Side-chain swaps in a minibinder against a DUF1788 protein

The target is a bacterial DUF1788 domain-containing protein, and the sequence used here may represent just one domain of it. Its binding site combines a largely nonpolar helical surface with neighbouring loops, and charged residues lie around the edges.

Target sequence: MSTKTTTGLDQRLKQVLSQPSFLAMKGLAKEIPIFIQTYDPSEEDELRQIVKGLLQGLKQEGLRVIHLDLLELVIQILEEKGFLEDLLRDETTYSKSDVFETLQSTSDPTKALVPKLMEVIGANPQLTLITGSGRIYPFLRTHTIIEALQPEMVRHPVVIFFPGEYSQDADGGSYLRLFGTTPNTKIENPHYRATNLAYFDTPIS

The binder is a helical miniprotein of 81 residues.

Starting binder sequence: MSEAYRKRLEKEIRELIELTDELLKRYKAERNKPGNEQDIIFLKKAREGLYKLFDEDDPEELVETFNFIYRIVKLAKRRLQ

Predicted complex (target, then binder):
Amino acid sequence: MSTKTTTGLDQRLKQVLSQPSFLAMKGLAKEIPIFIQTYDPSEEDELRQIVKGLLQGLKQEGLRVIHLDLLELVIQILEEKGFLEDLLRDETTYSKSDVFETLQSTSDPTKALVPKLMEVIGANPQLTLITGSGRIYPFLRTHTIIEALQPEMVRHPVVIFFPGEYSQDADGGSYLRLFGTTPNTKIENPHYRATNLAYFDTPIS
Amino acid sequence: MSEAYRKRLEKEIRELIELTDELLKRYKAERNKPGNEQDIIFLKKAREGLYKLFDEDDPEELVETFNFIYRIVKLAKRRLQ
């Protein structure tokens, strides 16, 4: 019998994410304030309701919170570059691999996705919540997004909801495993290691 | 792949089929609009692909193909405004 990974998660996240010390990043990551909150992919509906409730509750407390979905950002990039109609028609005539190569090149994290993410975040949020990691697999993977973020780009906490597993070994390596079915993927640059939010917001272990 | 995640994906497949059917109705109502006939053919192929996924036993292929079709259907939805 397994306990749902989202049980009580809304209360825990509301408590952690509303703390002034967390929002000011006091005593947290020294480089980039990226946090990963994992969940079981079978609990996607529960997670989506949690994010909706977090947004509403944190905004009611006067916090400037923004929510971004990674697939919606990719679609916006395709629209802005004029590829939306052409990509749709090409997907009826091309193999999946040809379409994935086009999406990967058009949405490259360094050249397109991360700059677009920073543009939409803007200058003034206190917290950013990111969903959609599972919908951009396999043409974009979450670890490449984390590695493309530079330390100077973000001055507030960013929480990435990840449908899978995130582990850190004793030697400091960080590993992502999407859906429990993909290979473990190491985040190669240790200076951009994201914090597992479950360990941060668990006062009783 | 856990049984719970497989059941969740099957629920999502059914939901996407319903959306695809709704989009097909809307596209067919505006069949004369440029590009819509091709999008209708494309949505029919997406629908056929979704039904085939119920029989896909490879978890990675299931997720990859579902995400591929999901994006396609969402792009078609966006074109309708």

The binder's third helix makes most of the contacts, running from the target's loop residues Y137 and P138 to its helical residues I75 and L84. The first helix lies against target P41, S42 and D45, and the second reaches target L88. All structures and outcomes here are model predictions, so experiments might show something different.

Each trial makes one or two swaps in the working design, meaning the best binder so far, and is judged against it. Positions always refer to the binder.

Trial 1. The swap is I to Y at position 72, in the third helix, where isoleucine rests against target E91. This is predicted to impair binding severely, and the starting design stays. The variant cannot be placed reliably on the target, so its contacts are unknown. One possibility is that the much larger tyrosine ring does not fit the available space.

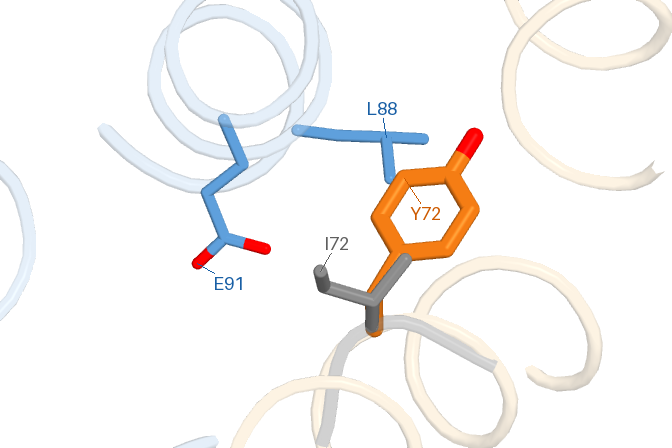
I to Y at position 72, overlaid on the earlier design's pose, with the old side chain in gray, the new one in orange and target L88 and E91 in blue. Each close-up shows one of several predicted models, with close polar atoms joined by dashes; the text follows the consensus of the predictions, so the two can differ.

Trial 2. Asparagine in the third helix hydrogen bonds to the backbone of target G134 and Y137 and lies against target R135. With N to L at position 67, computed binding goes down sharply, and the swap is dropped. No dependable bound arrangement emerges. Leucine is close to asparagine in size, but its side chain cannot form hydrogen bonds, so it probably leaves polar backbone groups on the target covered and without a partner.

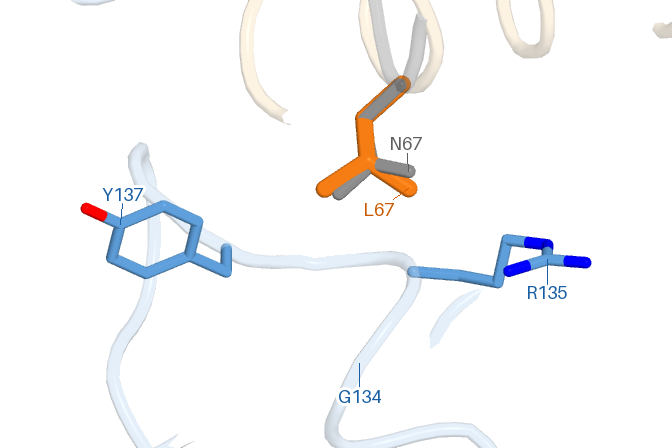
N to L at position 67, overlaid on the earlier design's pose beside target G134, R135 and Y137.

Trial 3. In the second helix, D to A at position 39 replaces an aspartate that only grazes target L88. Predicted affinity increases greatly, and the variant becomes the working design. Alanine settles against that leucine, and the third helix adjusts too: binder F68 gains target L103 and F139, while binder R71 trades target L103 for target I75. A carboxylate is costly to bury beside a nonpolar side chain, so removing it plausibly lets the whole binder seat better.

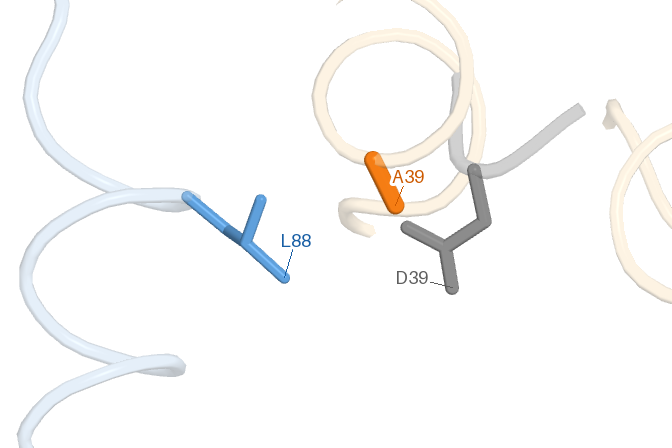
D to A at position 39, next to target L88.

Trial 4. The next swap is R to N at position 71. This third-helix arginine now lies along target L71, I75 and F139 and hydrogen bonds to the backbone of target R135 and I136. By the model, the variant is about as likely to bind, and arginine stays. Asparagine keeps only target F139, and binder F68 loses target L103 and F139, although binder K74 picks up target I75. Arginine's contacts may be worth little once the cost of placing its charge on a nonpolar surface is paid.

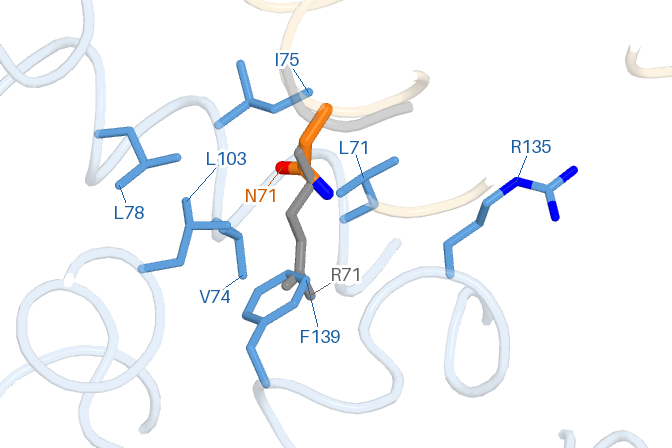
R to N at position 71, among target residues including L71, I75, R135 and F139.

Trial 5. Y to K at position 70 removes a third-helix ring that leans on target L71 and R135. Computed binding holds about level, so the swap is not kept. Lysine still reaches target L71 but brings a positive charge near target R135. Nearby, binder K74 and L75 gain contacts, while binder R71 loses target L71. These effects may cancel, or the ring may simply contribute little.

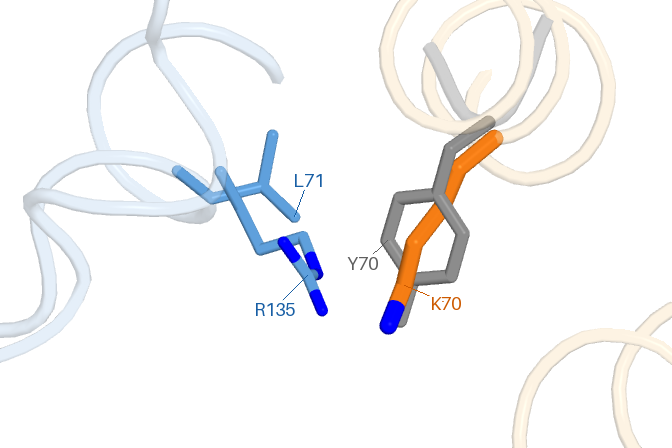
Y to K at position 70, with target L71 and R135.

Trial 6. Two swaps come together, F to L at position 42 and Y to N at position 70. The second-helix phenylalanine sits against target L87 and L88, and the tyrosine against target L71 and R135. The pair is predicted to improve binding, and both enter the working design. Each smaller side chain only brushes the target, while binder K74 gains target I75. The contacts do not readily explain the gain, and neither swap can be credited alone.

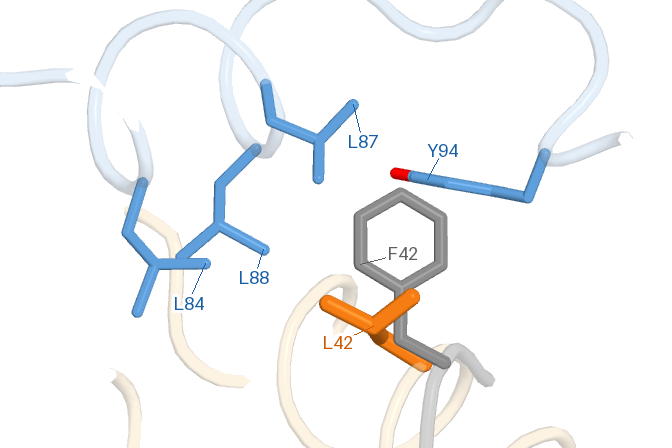
F to L at position 42, near target L84, L87, L88 and Y94.

Trial 7. This trial combines N to T at position 67 with F to I at position 68. The asparagine bonds to the backbone of target G134 and Y137, and the phenylalanine nestles among target V99, F100, L103 and F139. Predicted affinity is essentially unchanged, and neither swap is carried forward. Threonine keeps the backbone bond to target Y137 and touches target F139, while isoleucine meets target K96, F100, L103 and F139. Set beside the leucine of trial 2, this suggests that hydrogen bonding matters more at position 67 than the exact residue.

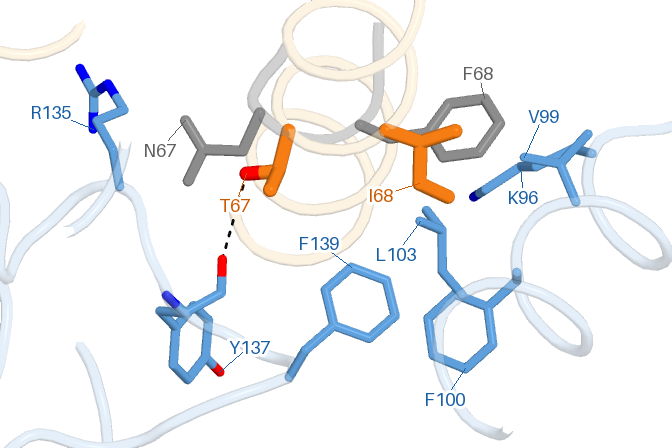
N to T at position 67 and F to I at position 68, with target residues including F100, L103, Y137 and F139.

Trial 8. On the first helix, Y to K at position 5 replaces a ring that covers target P41 and S42. The variant is far less likely to bind, by the model, and tyrosine is retained. There is no trustworthy placement from which to read new contacts. Aromatic rings stack well on proline, and a flexible, charged lysine probably cannot supply the same flat surface.

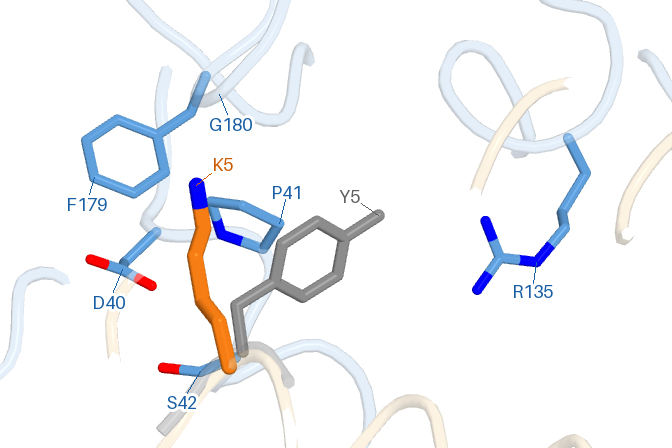
Y to K at position 5, overlaid on the earlier design's pose near target residues including P41, S42, R135 and F179.

Trial 9. The swap is R to I at position 71, where arginine at this stage touches target I75 and F139. Computed binding goes up, and isoleucine joins the working design. It fits against target L71, I75 and L103, and further along the helix binder E60, V63 and E64 gain target T181, Y137 and F100, respectively. A branched hydrocarbon seems to suit this nonpolar patch better than either charged arginine or polar asparagine. Trial 4 also removes the charge, without a gain, so the nonpolar packing is likely to matter.

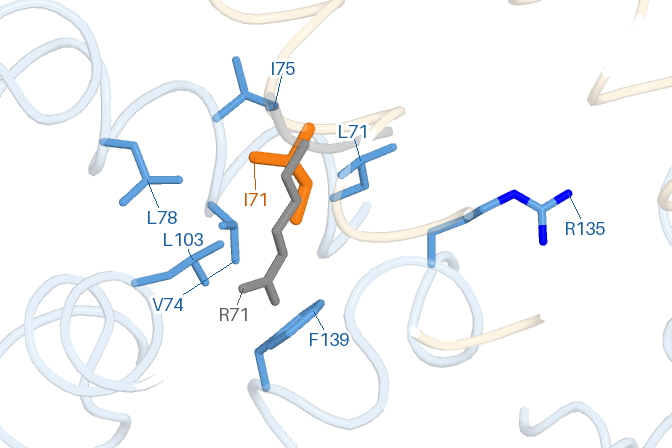
R to I at position 71, among target residues including L71, I75, L103 and F139.

Trial 10. Y to F at position 5 is paired with L to H at position 42. Beforehand, the tyrosine contacts target P41 and S42, and the leucine now rests on target L87 and L88. The pair is predicted to leave binding much as it is, and is set aside. Phenylalanine lies against target P41 and F179, histidine makes only glancing contact, and some third-helix packing is lost. Together with trial 8, this points to the ring, more than its hydroxyl, as the useful feature at position 5.

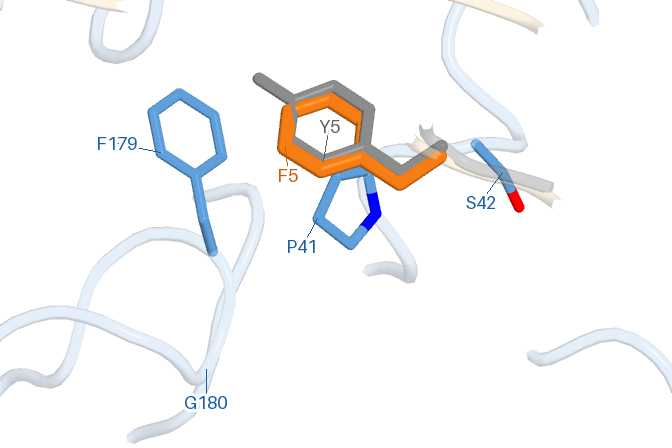
Y to F at position 5, with target P41, S42, F179 and G180.

Trial 11. E to K at position 61 reverses the charge of a third-helix glutamate that forms a salt bridge with target K96. Predicted affinity hardly moves, and glutamate stays. The new lysine finds no lasting partner, and binder V63 loses target Y137. Salt bridges exposed to water often give little net benefit, which may be the case here.

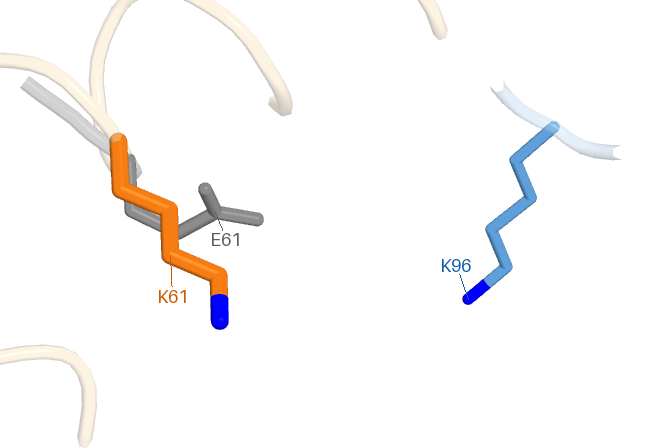
E to K at position 61, beside target K96.

Trial 12. The swaps are M to I at position 1 and E to D at position 60. The terminal methionine skims target G180, while the third-helix glutamate hydrogen bonds to target Y137 and touches target T181. Computed binding stays about the same, and the working design is unchanged. Isoleucine rests on target G180, and aspartate bonds to the side chain and backbone of target T182. One set of polar contacts may be standing in for another of similar value.

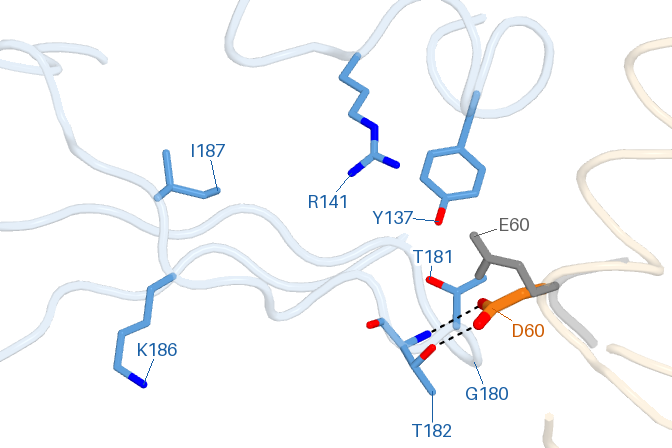
E to D at position 60, near target residues including Y137, T181 and T182.

Trial 13. Near the end of the third helix, R to Y at position 79 replaces an arginine that lies across target L84, E85 and L88 and pairs its charge with that glutamate. By the model, binding is about equally likely, so arginine remains. Tyrosine keeps contact with target L84 and E85 without the salt bridge, and binder L75 loses target I75. This charge pair also appears dispensable.

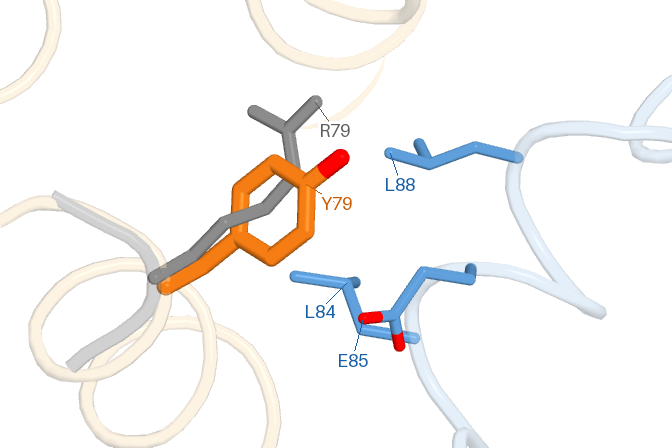
R to Y at position 79, with target L84, E85 and L88.

Trial 14. R to K at position 8 comes with P to S at position 59. The first-helix arginine touches target S42 and E44, forms a salt bridge with target D45 and sits near the like charge of target R135. The proline, early in the third helix, just reaches target G180. There is no clear change in predicted affinity, and neither swap is adopted. Lysine preserves the salt bridge and the contact with target S42, while serine has no consistent partner. The similar chemistry of lysine and arginine probably limits the effect.

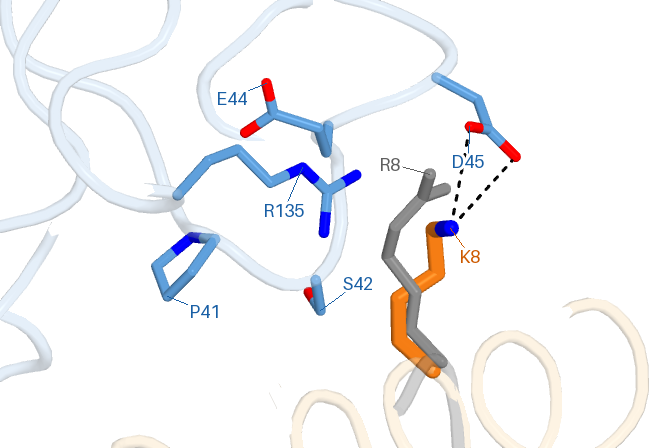
R to K at position 8, with target P41, S42, E44, D45 and R135.

Trial 15. Two side chains shrink, through F to L at position 68 and R to A at position 79. The phenylalanine contacts target V99, F100, L103 and F139, and the arginine target L84, E85 and L88. Computed binding is roughly steady, and the pair is not kept. Leucine meets target K96 and V99, and alanine scarcely reaches target L84. Binder T65 gains a hydrogen bond to target K96, which might offset some of the lost packing.

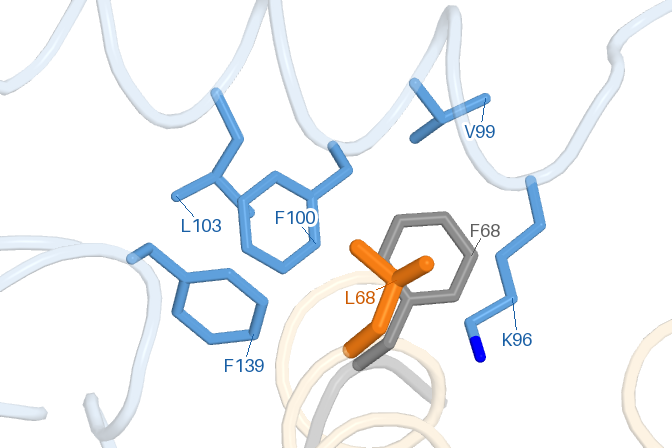
F to L at position 68, among target K96, V99, F100, L103 and F139.

Trial 16. F to T at position 68 puts a small polar residue where the ring meets target V99, F100, L103 and F139. The swap is predicted neither to improve nor to impair binding appreciably, and phenylalanine stays. Threonine holds only target L103. Binder I72 gains target L87, but binder V63, E64 and R79 lose some packing. The contacts do not explain why so much can be given up at no evident cost.

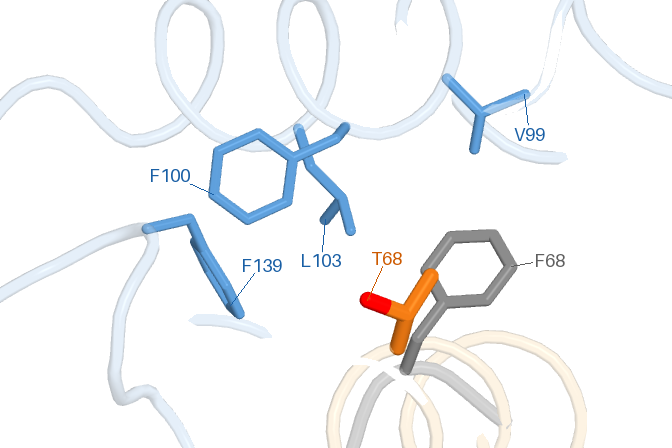
F to T at position 68, with target V99, F100, L103 and F139.

Trial 17. E to L at position 61 exchanges the glutamate paired with target K96 for a nonpolar residue. Predicted affinity remains about where it is, and the swap is left out. Leucine makes only faint contact with that lysine, and binder Y5 loses target S42. As in trial 11, the salt bridge seems to add little.

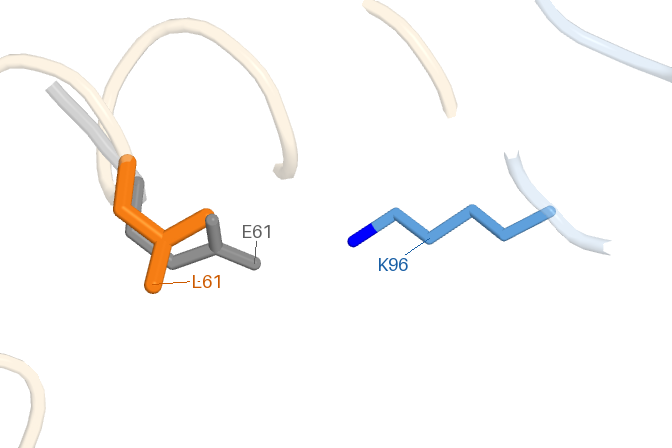
E to L at position 61, next to target K96.

The best design overall is the working design from trial 9. It carries D to A at position 39, F to L at position 42, Y to N at position 70 and R to I at position 71. By the model, it is far more likely to bind than the starting design, and its interface is predicted with confidence.

Final binder sequence: MSEAYRKRLEKEIRELIELTDELLKRYKAERNKPGNEQAIILLKKAREGLYKLFDEDDPEELVETFNFINIIVKLAKRRLQ

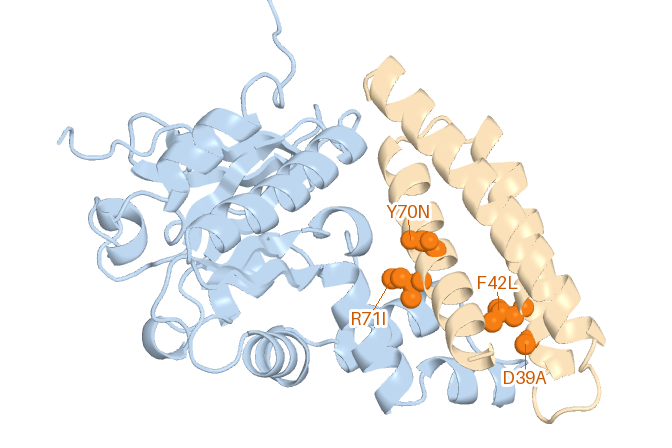
The whole final complex, with the target in pale blue, the binder in pale orange and the side chains that differ from the start as orange spheres.

Against this target, the predictions favor nonpolar side chains of modest size facing the helical surface: alanine at position 39 beside target L88, and isoleucine at position 71 against target L71, I75 and L103. Toward the loops, they favor an aromatic ring at position 5 over target P41, and a small hydrogen-bonding residue at position 67 that can reach the backbone of target Y137. Leucine at position 42 and asparagine at position 70 are favored as a pair over the original aromatic residues.

Position 68 accepts several smaller side chains despite its broad contacts, and the salt bridges from positions 61 and 79 appear optional. The choices to avoid, according to the predictions, are aspartate at position 39, lysine in place of the ring at position 5, a purely nonpolar residue such as leucine at position 67, and a bulky tyrosine at position 72.